Design review of a minibinder against a Spirochaetota thiamine-binding protein

The binder covered a mostly helical surface of its target, a thiamine-binding protein from Spirochaetota. One helix there presented acidic side chains and lysines alongside a small nonpolar patch, while the end of a neighboring helix and its adjoining loop formed a polar edge. All structures described here, and every gain, loss or lack of change in binding, were estimated by computation rather than measured.

Target sequence: MQVKSSCAIQVVPIGIEDKSNMYEFIDFAINIIKESNLKYLVTPFETVIEGNLVEILALIEKVNDTLLKKGLKTICMNIKLWSGDIGTIEEKLEKYT

Starting binder sequence: SELEELDIAFIRRYFDIAFGDDAPGEIKKLAADLIKDAEKGDAKAFYKNFRKLRALARKTYPDDPSALGAMNAARNIARSYFKRFYGVEDDDQ

Predicted structure:
């Protein structure tokens, strides 16, 4: 069986003074994740992604390079990554819903 | 467009990561065909050839989750690519 990983990713566009334009980059990143065929949960702070490690890393790289190619000058990405014997998104949330 | 070319480059990159230069010729040929399918925007041909590649890769690399993961990463990028640039909603159903 393959290694299961869970990743929380927060995209922080840098050097954009217009809030509307900044959120457009963040929304574009979220849409890339939504189209990725990986399980995800969008939260106010970050997007949680679940899947095979290489699939998650490829998605992160695609988000990074796509936003830079769209014209973002500097991107900060805060990433938390766990792999192995970990709970699914649903299992982790059941305690608090 | 530049974003289309970026996606094609990522698809190719992850097939190269999955299989490497030492891969059997049939796997290399299927991976090359998949890139041509993506360049043409032919999702139906892409998914048909991907299922062939996946079956052969499972036989060739039965205990290599990294190869399977990289191959699937390429397919996931292709799915997004076809949806975004060619309006294809279906993947490998």
């Amino acid at each position: 069986m393959q290694v299961k990983s869970s990743c929380a990713i927060q995209v922080v566009p840098i050097g954009i003074e217009d809030k509307s334009n900044m959120y457009e980059f963040i929304d574009f990143a979220i849409n890339i994740i939504k189209e990725s065929n990986l399980k995800y949960l969008v939260t106010p702070f970050e997007t949680v992604i679940e899947g095979n490690l290489v699939e998650i890393l490829a998605l992160i790289e695609k988000v990074n390079d796509t936003l830079l190619k769209k014209g973002l000058k500097t991107i900060c990405m805060n990433i938390k990554l766990w792999s192995g014997d970990i709970g699914t998104i649903e299992e982790k949330l059941e305690k608090y819903t | 467009s530049e974003l289309e070319e970026l996606d094609i480059a990522f698809i190719r990159r992850y097939f190269d990561i999955a299989f490497g230069d030492d891969a059997p010729g049939e796997i290399k040929k299927l991976a090359a065909d998949l890139i041509k399918d993506a360049e043409k925007g032919d999702a139906k041909a892409f998914y048909k050839n991907f299922r062939k590649l996946r079956a052969l890769a499972r036989k060739t690399y039965p205990d290599d989750p990294s190869a399977l993961g990289a191959m699937n990463a390429a397919r996931n990028i292709a799915r997004s690519y076809f949806k975004r640039f060619y309006g294809v909603e279906d993947d490998d159903q």

The 93-residue binder met this surface with two helices. Helix 1 ran along the target from V54 to K69, and helix 4 reached target E35, N37, E55 and K62. Each variant was made from the current lead, initially the starting design, and compared with it. Residues below belong to the binder unless identified as the target's.

The variant with L3→Q in helix 1 and P65→E in helix 4 was impaired in predicted binding. L3 had rested against target K69, while P65 had only grazed target Q2 and N52. The variant could not be placed reliably on the target, so its contacts were unknown. Glutamine may have been a poorer partner than leucine for the lysine's hydrocarbon stem.

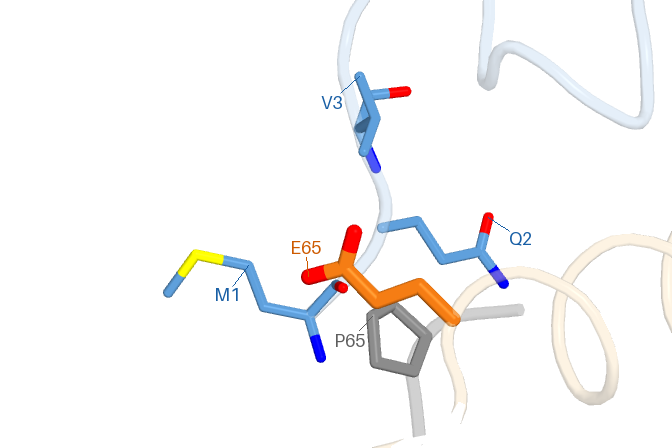
P65→E is shown near target M1, Q2 and V3, with the old side chain gray, the new one orange and target residues blue. Each close-up shows one of several predicted models, with close polar atoms joined by dashes; the discussion ignores those that don't recur across predictions.

Combining D7→E in helix 1 with S80→A in helix 4 seemed to hurt modeled binding. D7 had formed a salt bridge with target K62, and S80 had hydrogen-bonded to that lysine and to target E35. No dependable arrangement emerged. Alanine lacks the hydroxyl and glutamate holds its charge farther out, so either could have disturbed this polar network.

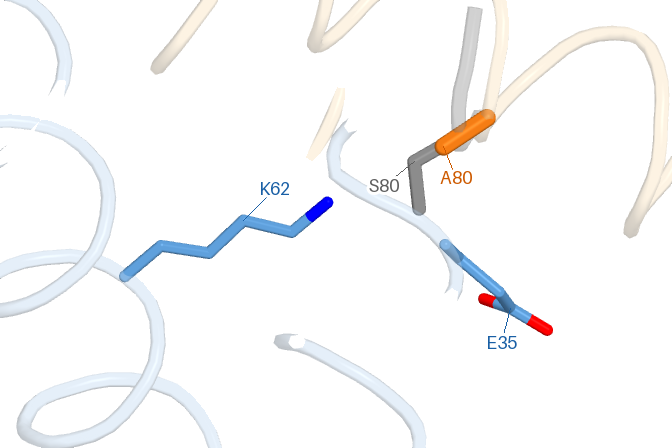
S80→A is shown with target E35 and K62.

When G69→R and N72→S were modeled in helix 4, the stability of the complex was about unchanged. G69 had skimmed target N52, V54 and E55, whereas the arginine lay against target N52. S72 retained the asparagine's packing against target E55 and added a hydrogen bond to it, and N76 also bonded to that glutamate. The extra contacts brought no evident advantage, and the mutations were not kept.

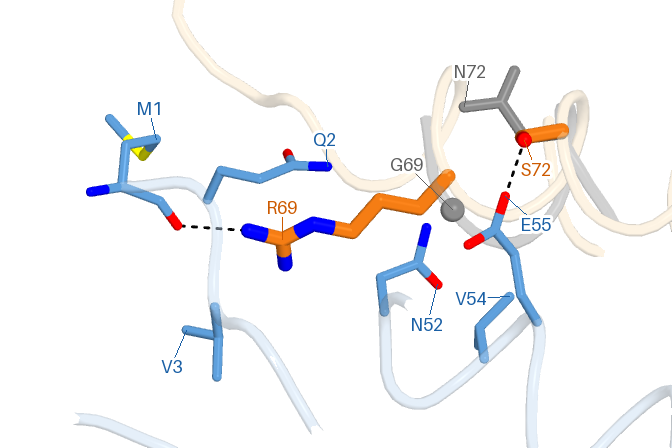
G69→R and N72→S are shown with target M1, Q2, V3, N52, V54 and E55.

Y14→W in helix 1, with R75→L and N76→E in helix 4, was predicted to make the binder inferior to the current lead. Y14 had covered target V54 and A58 and hydrogen-bonded to target E61. N76 had packed and hydrogen-bonded with target N37, which R75 only brushed. The new geometry was uncertain, but tryptophan could not reproduce tyrosine's hydroxyl, and glutamate added negative charge near an acidic surface.

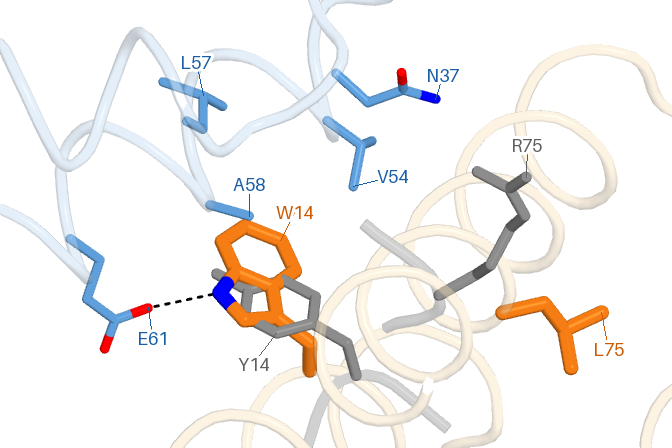
Y14→W and R75→L are shown with target N37, V54, L57, A58 and E61.

Set against the current lead, the L3→R and G69→K variant had inferior computed binding. Its position on the target was unresolved. Arginine may have been repelled by target K69, where leucine had packed, although the lysine replacing the lightly contacting glycine could also have contributed.

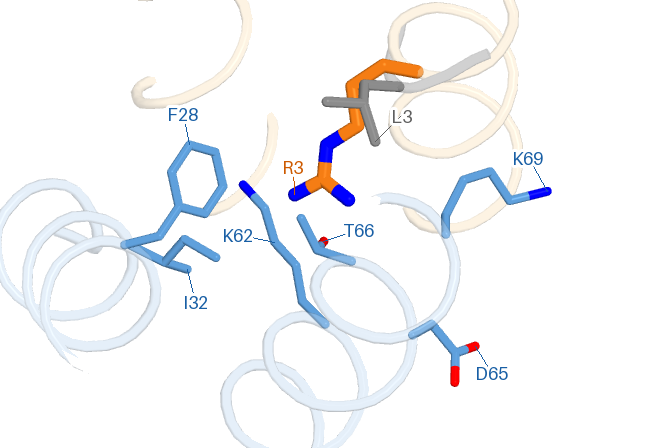
L3→R is overlaid on the earlier design's pose, with target F28, I32, K62, D65, T66 and K69.

Predicted binding was impaired in the variant carrying L34→I in helix 2, T60→V in helix 3 and A73→I in helix 4. Of the original residues, only A73 had steadily touched the target, at E55. A branched side chain might have fitted poorly there, but without a trustworthy complex, crowding could not be distinguished from effects on the binder's fold.

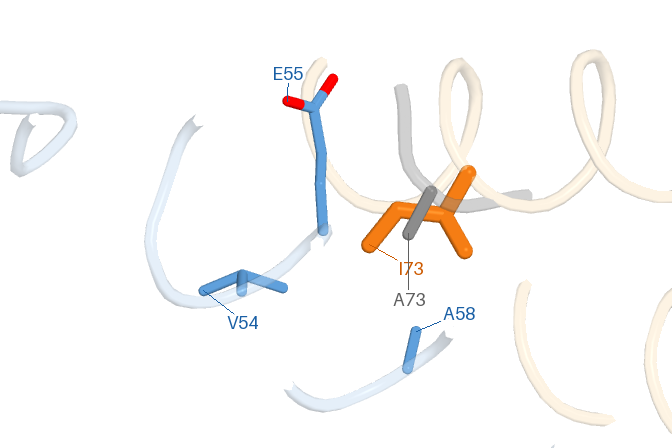
A73→I is shown with target V54, E55 and A58.

The L3→D and G69→Y pair appeared to weaken computed binding. The model settled on no clear placement. Aspartate offered charge complementarity to target K69 but little of leucine's nonpolar surface, and tyrosine put a large ring where glycine had approached target N52, V54 and E55. Like the earlier polar replacements of L3, this one had a companion mutation, so a need for leucine remained an inference.

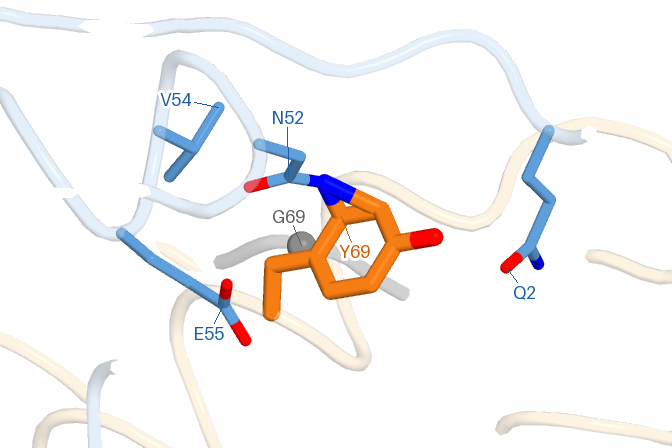
G69→Y is shown with target Q2, N52, V54 and E55.

With E2→G in helix 1 and R75→M and R84→G in helix 4, the modeled complex was destabilized. E2 had leaned on target K69, R75 had grazed target N37, and R84 had formed a salt bridge with target E35. New contacts could not be assigned. The glycines removed contacting side chains and may also have loosened their helices.

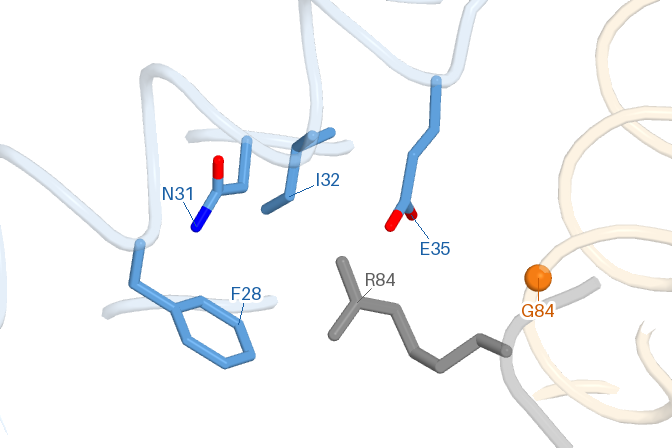
R84→G is overlaid on the earlier design's pose, with target F28, N31, I32 and E35.

In terms of predicted binding, R13→K in helix 1 and S66→T in helix 4 made the binder superior to the current lead. Lysine preserved arginine's salt bridge to target E61, and threonine, like serine, made only marginal contact with target V54. These similar contacts did not explain the gain. Both mutations were carried forward.

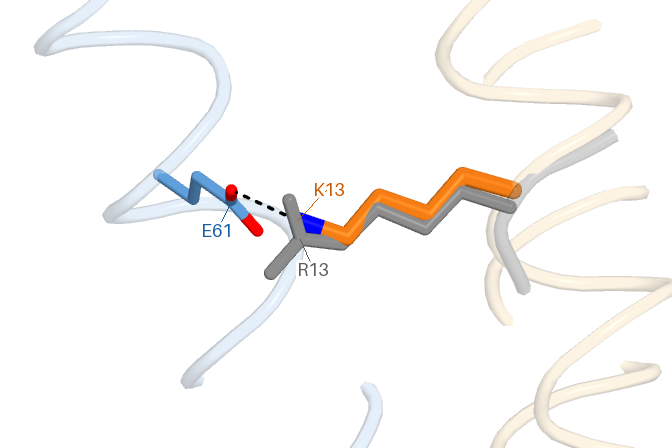
R13→K is shown with target E61.

Compared with this new lead, the E2→Y, N76→D and R79→E variant was computed to bind far more weakly. E2 had packed against target K69. In helix 4, N76 had contacted target S36 and N37, hydrogen-bonding to the latter, and R79 had also rested on target N37. No reliable complex was obtained. Repulsion between the new carboxylates and target E35 or E55 was one plausible cause.

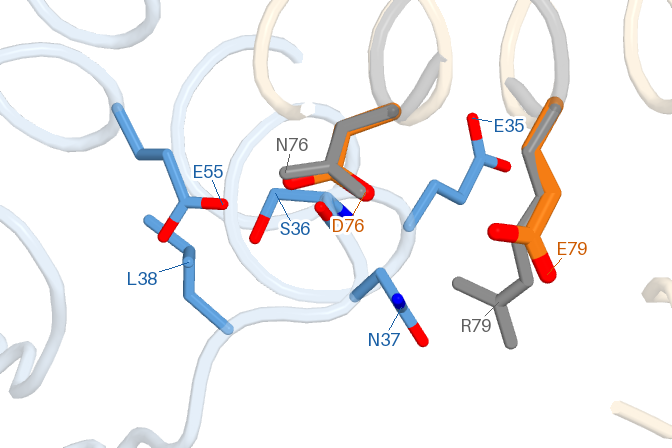
N76→D and R79→E are overlaid on the earlier design's pose, with target E35, S36, N37, L38 and E55.

The variant with L34→A and I35→M, both in helix 2, was improved in predicted binding. Neither position had a persistent target contact before or after. Elsewhere, N76 stopped packing against target S36, and R84 against target F28. The contacts did not account for the improvement, which might have come from altered packing within the binder. This variant became the current lead.

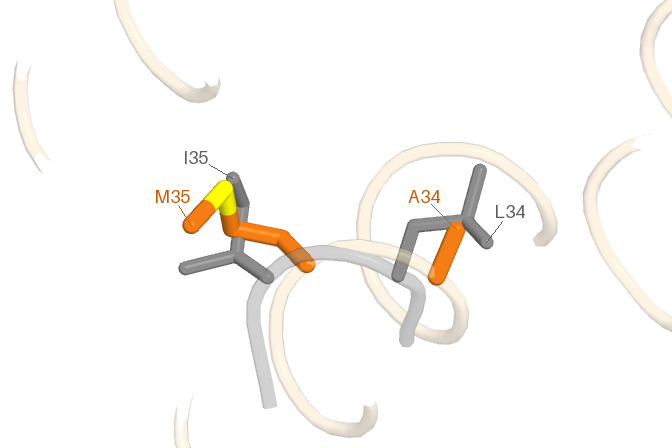
L34→A and I35→M are shown, with no target residue near enough to draw.

Together, T66→A, G69→A and R84→D in helix 4 seemed to hurt modeled binding severely. Position 66 lost its faint contact with target V54, while A69 settled against that valine and P65 against target Q2. D84 gave up the salt bridge to target E35, S80 lost its hydrogen bond to the same glutamate, and N72 no longer packed against target E55. An acid facing target E35 may have displaced the helix, outweighing the new packing.

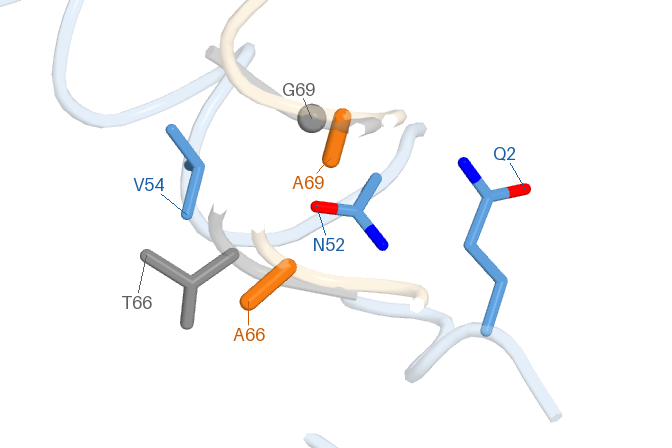
G69→A and T66→A are shown with target Q2, N52 and V54.

When F10→N in helix 1 and A70→G in helix 4 were modeled, the complex was greatly destabilized. F10 had lain across target E61, K62 and D65, whereas A70 had scarcely reached target V54. The variant's placement was uncertain. Losing a broad ring over the carbon portions of those charged side chains was a likely cost, though glycine could also have weakened helix 4.

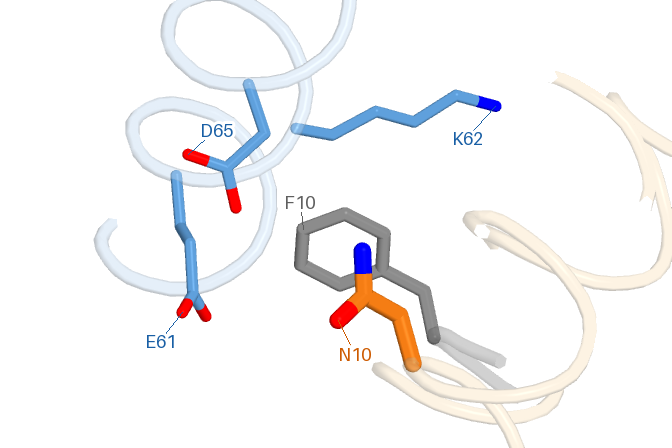
F10→N is shown with target E61, K62 and D65.

E2→D, R58→E and R79→I were predicted to give a binder superior to the current lead. D2 maintained packing against target K69, and position 58, in helix 3, still had no steady target contact. I79 took over arginine's packing against target N37, suggesting that this contact needed no positive charge. No single mutation could be credited, and all three were retained.

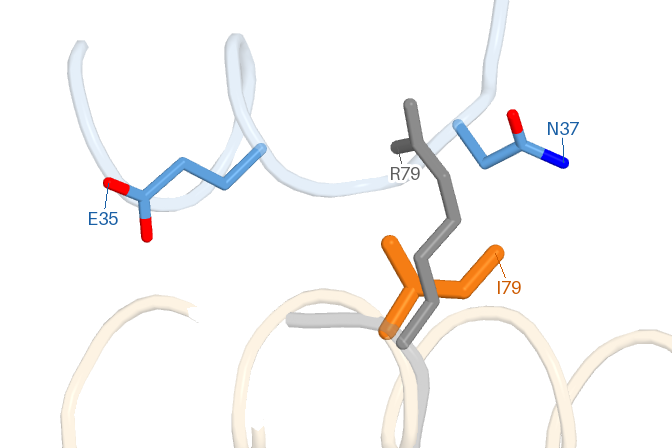
R79→I is shown with target E35 and N37.

Against that lead, the A73→F, I79→K and R84→N variant showed inferior computed binding. A73 had by then only brushed target E55 and A58, while phenylalanine packed against target A58 and L59. K79 lost contact with target N37, and N84 kept just a glancing contact with target E35 in place of the salt bridge. N76 exchanged its hydrogen bond to target N37 for one to the backbone of target S36, and K83 gained a salt bridge to target E35. However, N72 lost its packing against target E55 and S80 its bond to target K62. The bulky ring may have shifted helix 4 unfavorably.

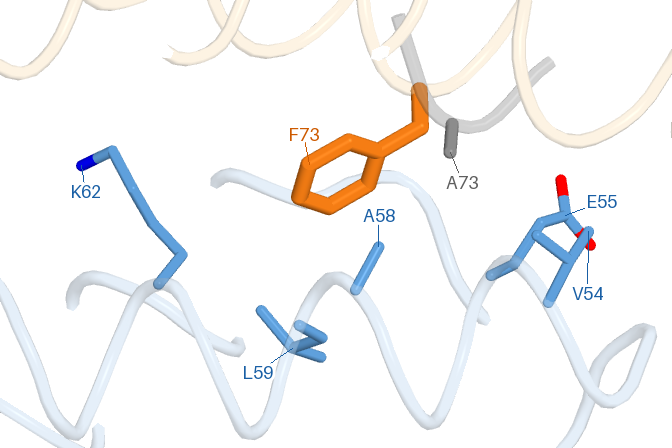
A73→F is shown with target V54, E55, A58, L59 and K62.

Predicted binding was improved when R84→N was combined with the loop mutations P62→K and E89→K. Here N84 replaced the salt bridge to target E35 with a hydrogen bond. The binder's new K62 only grazed target M1, as proline had, and position 89 remained without a steady contact. Asparagine was thus compatible with this site, although the gain could have come from the added lysines near an acidic surface. All three mutations were carried forward.

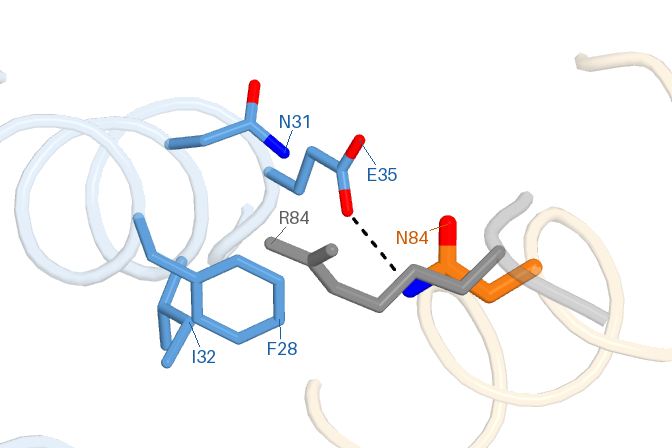
R84→N is shown with target F28, N31, I32 and E35.

L6→A in helix 1 with I77→T in helix 4 appeared to do substantial harm to modeled binding. L6 had packed against target D65 and T66, whereas alanine contacted target K69. Position 77 stayed in slight contact with target K62. L3 lost its packing against target K69, and F10 traded target D65 for target A58, while N72 gained a hydrogen bond to target E55. The pattern suggested that leucine's bulk had helped seat helix 1.

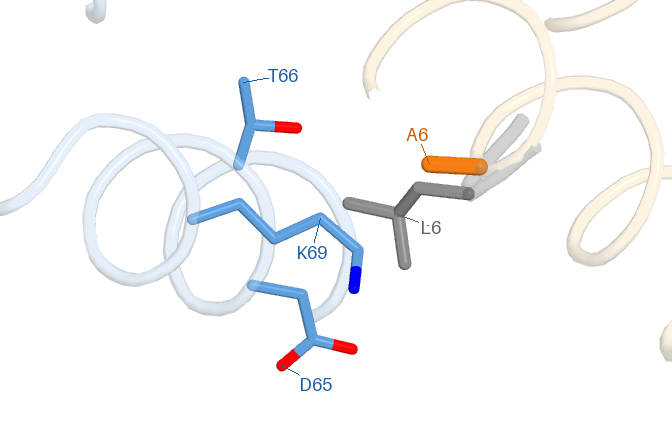
L6→A is shown with target D65, T66 and K69.

The best design overall carried E2→D, R13→K, L34→A, I35→M, R58→E, P62→K, S66→T, R79→I, R84→N and E89→K. It was predicted to bind far better than the starting design, and its interface was modeled with confidence.

Final binder sequence: SDLEELDIAFIRKYFDIAFGDDAPGEIKKLAADAMKDAEKGDAKAFYKNFRKLRALAEKTYKDDPTALGAMNAARNIAISYFKNFYGVKDDDQ

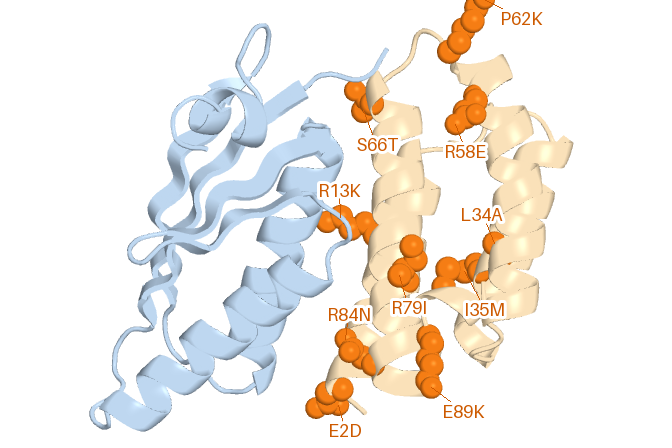
The final complex is shown with the target pale blue, the binder pale orange and side chains that differ from the start as orange spheres.

On helix 1, the predictions favored substantial nonpolar side chains lying along the target's charged helix: L3 against target K69 and K70, L6 against target D65 and T66, and F10 across target E61, K62 and D65. Polar partners flanked them, with D7 pairing with target K62 and K13 with target E61. Y14 served both roles, covering target A58 and hydrogen-bonding to target E61, and either acidic residue at position 2 could rest against target K69.

On helix 4, the predictions favored compact, uncharged contacts: N72 against target E55, N76 and nonpolar I79 against target N37, the S80 hydroxyl bonding to target K62, and a hydrogen-bond donor at position 84 for target E35. They disfavored variants with acids at positions 76, 79 or 84, bulk at 73, polar residues at 3, or smaller side chains at 6 or 10. Because every variant combined mutations, these preferences were inferred from groups of changes. The predicted gains came from variants that largely preserved the existing contacts while altering the rim of the interface and positions outside it.